Engineer: Our target is a KTSC domain-containing protein, or possibly one domain of it.

Its sequence is: MANILVTSYYSRWDLKEHKGRIAMYDSSNQLIENHLFSDPAEFQAVVSMLRNEKPLWYDTQVQHLRTGSEPVGEGENRMHEGV

The 70-residue starting minibinder is: DELRRIFRAQDALDPIKARLRREVRNAPDPNSPETRRKRAMYRRVFQMMDILVRMEMRLIRLLAEANHNQ

Here is the predicted structure of the unmutated complex.
Amino acid sequence: MANILVTSYYSRWDLKEHKGRIAMYDSSNQLIENHLFSDPAEFQAVVSMLRNEKPLWYDTQVQHLRTGSEPVGEGENRMHEGV
Amino acid sequence: DELRRIFRAQDALDPIKARLRREVRNAPDPNSPETRRKRAMYRRVFQMMDILVRMEMRLIRLLAEANHNQ
């Protein structure tokens, strides 16, 4: 499972064609995802995570953005699970 | 005009990328020669998309500089 830290991104929303694109990069400035969005609500949600969440992880196999990992033994039960 | 060509190239690669990702993920034998070929093709598509995004960002910067300079 490749769970990669997202360190930077580029986004655009094409107002004429009504679609968006987000490119995400890792710490080595390597592209880890380039995703086309047709749903503006989904695009906004992903941009919001990219702007506001640190750390943010991307699982390239299942295409999940995740806000962080739960520390082992800390007992936090309110974290959103990535499954 | 040049930006639109870059957008169209990325759009053309989207279904190819999606198909290859799906086929590799769902492969009954992840080590078969066919699956290895598809994984290599997927990596090439990703490399092409990275080049296209970098060209897009560079061209946007150049156009912004041209508009600023008038």

Where does the binder sit?

Analyst: Two of its helices lie against the target's strands and nearby loops. Helix 1 makes mostly charged and polar contacts, including with target K19, R21 and E33, while helix 2 covers target Y10, A23 and L31 through N34. The structures are computed, and each effect on binding reflects a prediction model's assessment of the interface, not a measurement.

Engineer: The first trial changes the binder by R21->K/I60->D. What happens?

Analyst: Predicted binding is about the same, so the starting design stays. Binder K21 gives up arginine's salt bridge to target E33 and hydrogen bond to target Q63, but bonds to the target's T60 backbone. Binder D60 adds a hydrogen bond to target Y10, so gains may offset losses.

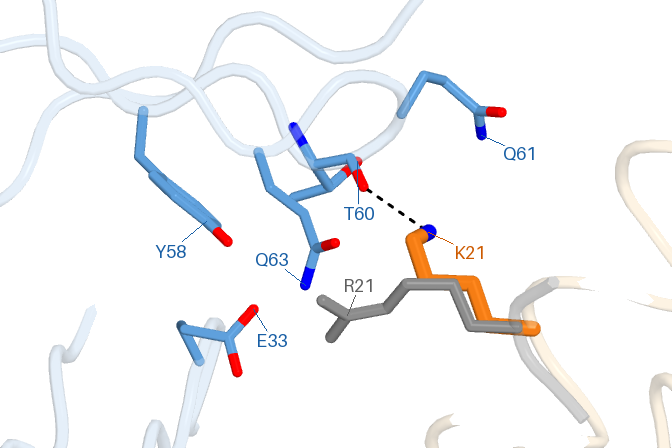
Binder R21->K near target E33, T60 and Q63, with the old side chain gray, the new one orange and target residues blue. Throughout, dashed lines are the polar contacts of just the one model drawn; the description keeps to bonds found in a majority of the models.

Engineer: What about I60->A alone?

Analyst: It is predicted to boost binding and becomes the running best. This helix 2 isoleucine only grazes target Y10, and alanine makes no lasting contact. Binder Q10 also loses its hydrogen bond to target R21, so the contacts don't explain the gain.

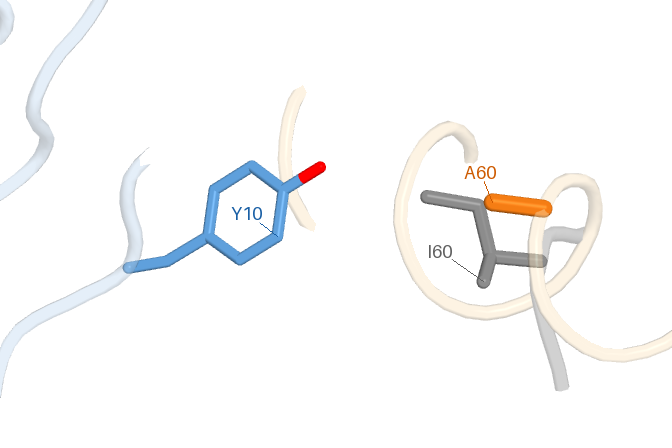
Binder I60->A beside target Y10.

Engineer: And adding R5->E/D11->E on helix 1?

Analyst: The pair is predicted to boost binding and is carried forward. Binder position 5 has no stable target contact either way. Binder E11 keeps the salt bridge to target K19, loses that to target R21 and approaches the like-charged target E17. That offers no obvious advantage, and neither change can take the credit alone.

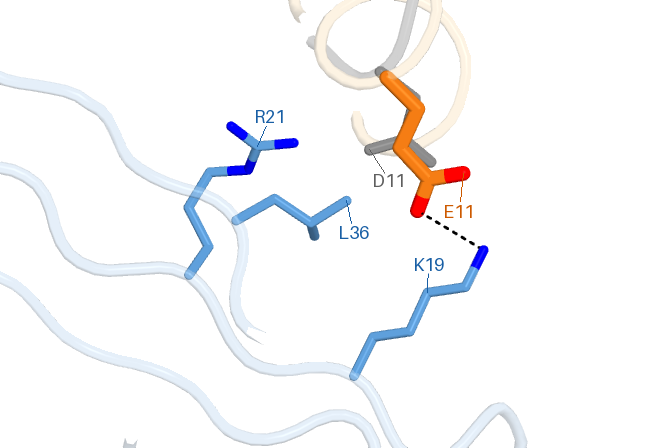
Binder D11->E with target K19, R21 and L36.

Engineer: How does Q10->L/E11->D fare?

Analyst: It is predicted to leave binding much as it is, and isn't kept. In the running best, binder Q10 hydrogen-bonds to target R21 and N34, whereas leucine only rests against that arginine. Binder D11 regains its salt bridge to target R21, perhaps compensating.

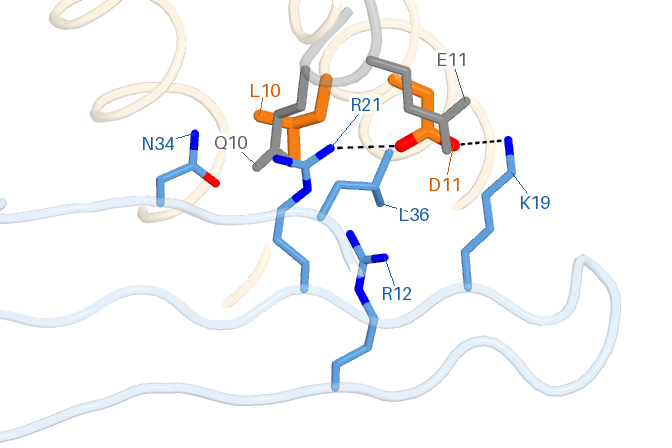
Binder Q10->L/E11->D with target K19, R21 and N34.

Engineer: What does Q10->E/F46->W do?

Analyst: This trial is predicted to diminish binding. Binder E10 gains salt bridges to target R12 and R21, and W46, on helix 2, covers target L31, I32 and E33 as phenylalanine does. However, binder R21 loses its bonds to target E33 and Q63. The bulkier ring may disturb that area, though its effect isn't isolated.

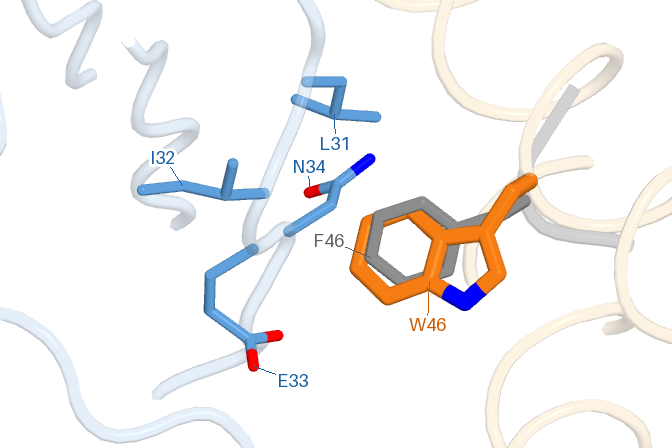
Binder F46->W against target L31, I32 and E33.

Engineer: And F7->E?

Analyst: Binding is predicted to hold steady, so F7 stays. On helix 1, it lies against target R12, while glutamate forms salt bridges with target R12 and R21. An arginine can partner either an aromatic ring or an acid, which may make the exchange even.

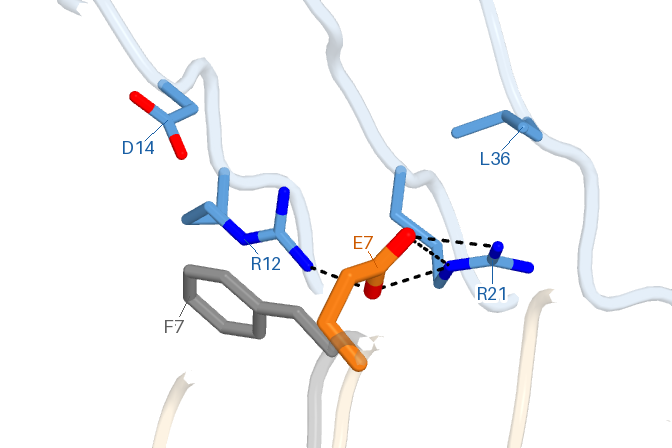
Binder F7->E near target R12 and R21.

Engineer: What comes of D14->P/F46->M?

Analyst: Together they are predicted to diminish binding sharply. The binder can't be placed reliably, so its new contacts are unknown. Proline removes the acid that pairs with target R21 and tends to break helices, making it a plausible but unproven cause.

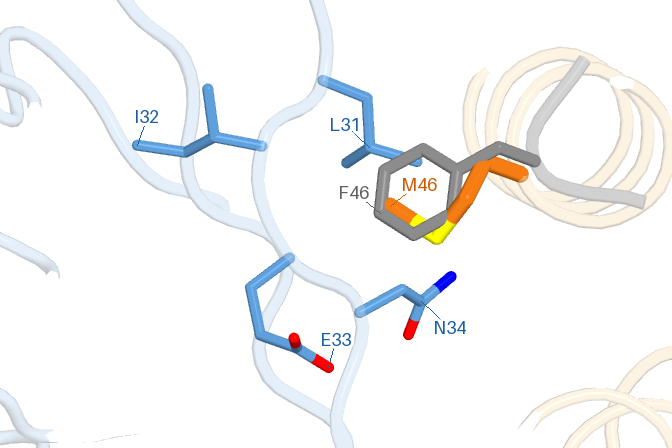
Binder F46->M with target L31, I32 and E33.

Engineer: How about V53->L on helix 2?

Analyst: Little difference in binding is predicted, and valine remains. Leucine keeps the contact with target A23 but trades target Y10 for L31 and N34. This spot seems to accept either hydrophobic side chain.

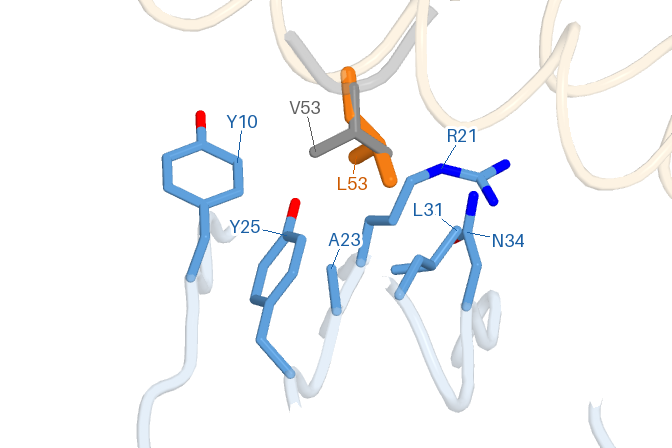
Binder V53->L among target Y10, A23, L31 and N34.

Engineer: And E11->I/D50->G?

Analyst: These are predicted to diminish binding greatly, and no dependable pose emerges. Isoleucine cannot form binder E11's salt bridge to target K19. Glycine removes the side chain resting on target L31 and may loosen helix 2. Either could be responsible.

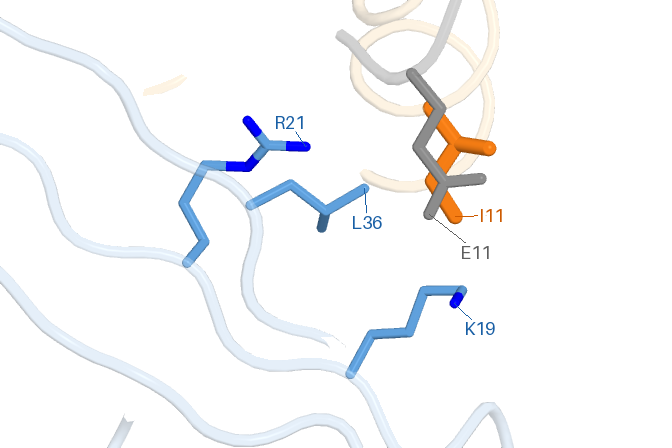
Binder E11->I near target K19, R21 and L36.

Engineer: What follows from R4->Y/D14->Q?

Analyst: Predicted binding is much diminished. Binder R4 forms salt bridges with target D14 and E17, whereas tyrosine finds no lasting partner. Binder Q14 holds target R21 by a hydrogen bond in place of a salt bridge. Losing these charge pairs probably weakens helix 1's hold.

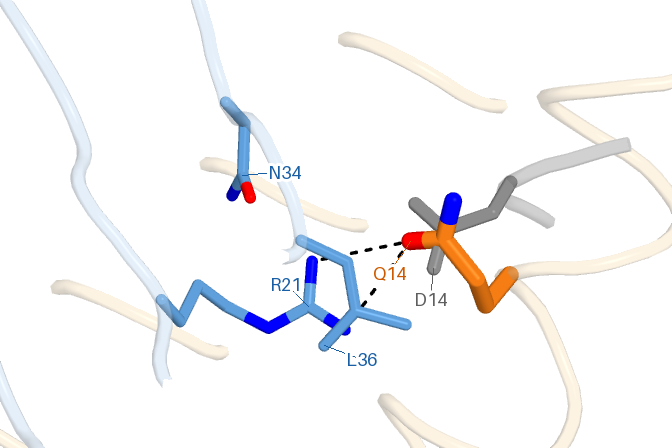
Binder D14->Q with target R21, N34 and L36.

Engineer: What about F7->R/E56->D?

Analyst: That combination is predicted to diminish binding substantially. Binder R7 puts a positive charge beside target R12, suggesting repulsion. On helix 2, the shorter D56 keeps glutamate's polar bonds to target Y10 and R12 but no longer packs against them. Binder R4 also loses its salt bridges.

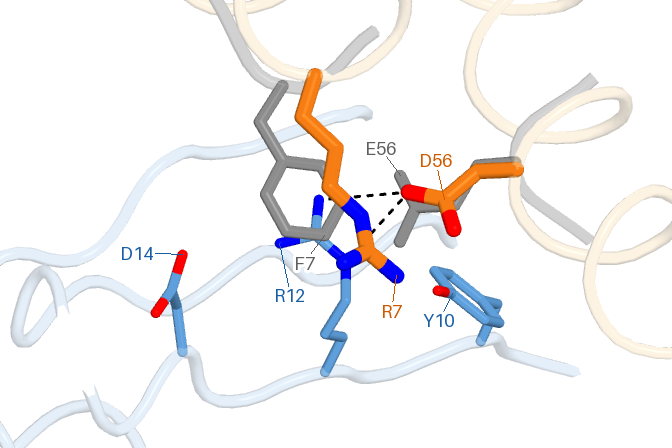
Binder F7->R/E56->D beside target Y10, R12 and D14.

Engineer: And with D50->E/E56->D?

Analyst: It is predicted to diminish binding, though less severely. Binder E50 still touches target L31, and D56 here retains its contacts with target Y10 and R12, while binder M49 slips off target N34. The shared E56->D hints that length matters, but it is never tested alone.

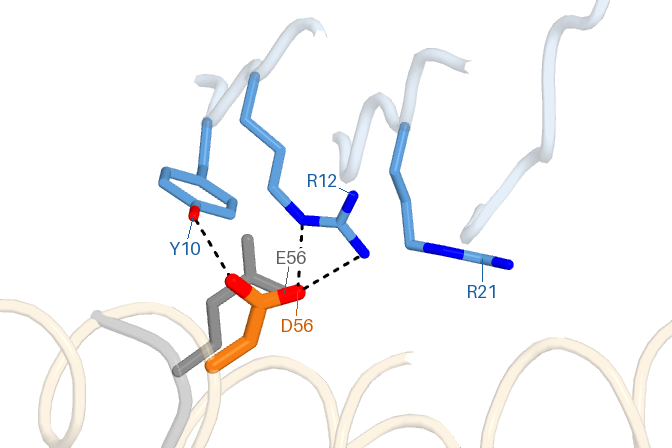
Binder E56->D with target Y10, R12 and R21.

Engineer: How does F46->M/M57->R turn out?

Analyst: The pair is predicted to boost binding and joins the running best. Binder M46 still lies on target L31, I32 and E33, and R57 on target Y10, while binder R21 gains a hydrogen bond to the target's T60 backbone. Flexible methionine may fit better, or arginine may suit the tyrosine ring. The result also points to proline as the likelier problem in D14->P/F46->M.

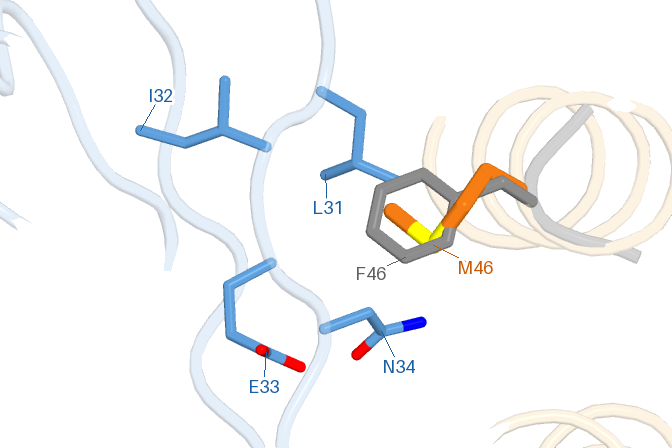
Binder F46->M against target L31, I32 and E33.

Engineer: And M49->N/E56->V on helix 2?

Analyst: These changes are predicted to diminish binding severely, leaving the binder's placement uncertain. Valine cannot make binder E56's hydrogen bond to target Y10 or its salt bridge to target R12. Asparagine is shorter and more polar than the methionine that lies against target N34. Either loss could matter.

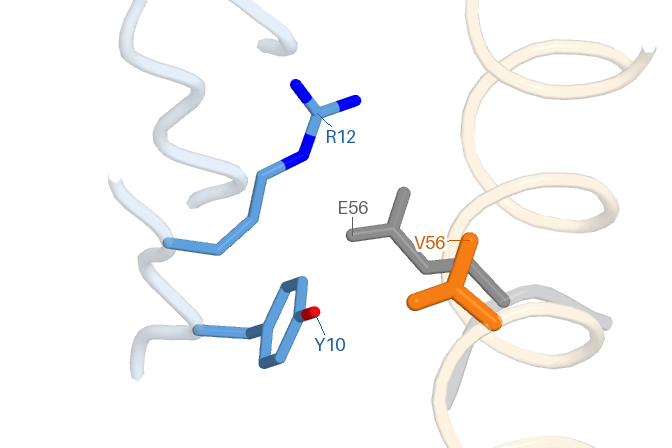
Binder E56->V beside target Y10 and R12, with the variant overlaid on the earlier design's pose.

Engineer: What happens with R21->H/R25->M on helix 1?

Analyst: Predicted binding is essentially unchanged, so neither is kept. Binder H21 loses the salt bridge to target E33 and the hydrogen bond to target Q63, yet still touches that glutamine and bonds to the target's T60 backbone. Binder M25 rests on target Q61 as arginine does. The salt bridge appears dispensable here.

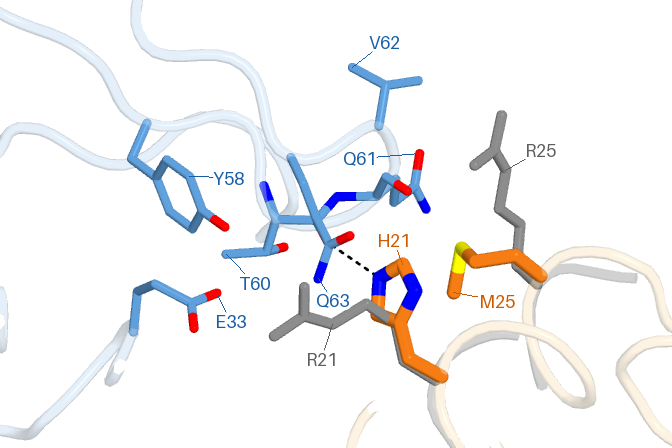
Binder R21->H/R25->M near target E33, T60, Q61 and Q63.

Engineer: How about E11->S/R21->E?

Analyst: This pair is predicted to diminish binding by a wide margin, so the running best stands. Binder S11 loses the salt bridge to target K19 and only brushes target R21. Binder E21 brings a negative charge close to target E33, and binder R4 loses its salt bridges too. Lost attraction and new repulsion may both contribute.

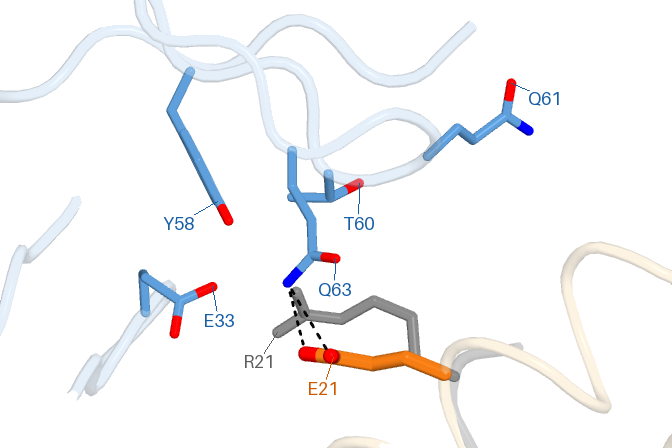
Binder R21->E near target E33, T60 and Q63.

Engineer: Which design is best overall?

Analyst: It carries R5->E/D11->E/F46->M/M57->R/I60->A, together predicted to boost binding greatly over the start, with a confidently modelled interface.

Its sequence is: DELREIFRAQEALDPIKARLRREVRNAPDPNSPETRRKRAMYRRVMQMMDILVRMERRLARLLAEANHNQ

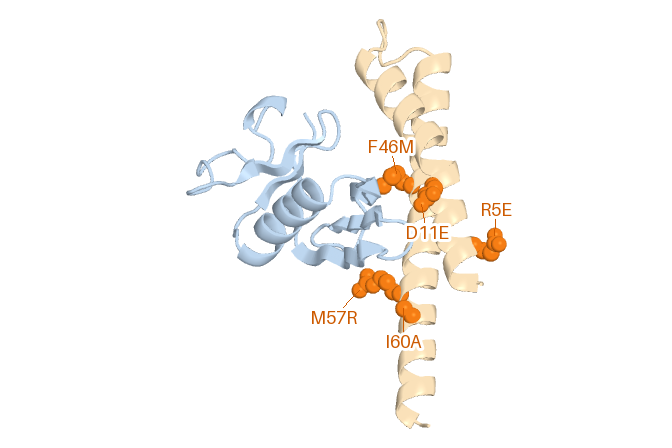
The whole final complex, with the target pale blue, the binder pale orange and side chains that differ from the start as orange spheres.

Engineer: What does this target want from a binder?

Analyst: On helix 1, the predictions favor complementary charges: binder R4 against target D14 and E17, acids at binder 11 and 14 against target K19 and R21, and binder K17 against target E33. Binder position 7 accepts phenylalanine or glutamate, and position 21 appears to tolerate lysine or histidine in place of arginine.

On helix 2, they favor close packing from binder M46, M49 and valine or leucine at 53, with binder E56 holding target Y10 and R12. Binder M46 and R57 are favored as a pair, and alanine is preferred to isoleucine at 60.

They argue against a positive charge at binder 7, a negative one at 21, removing the acids at 11, 14 or 56, shortening E56, and putting proline or glycine within the helices. Each of those warnings comes from paired changes, so the individual blame remains an inference.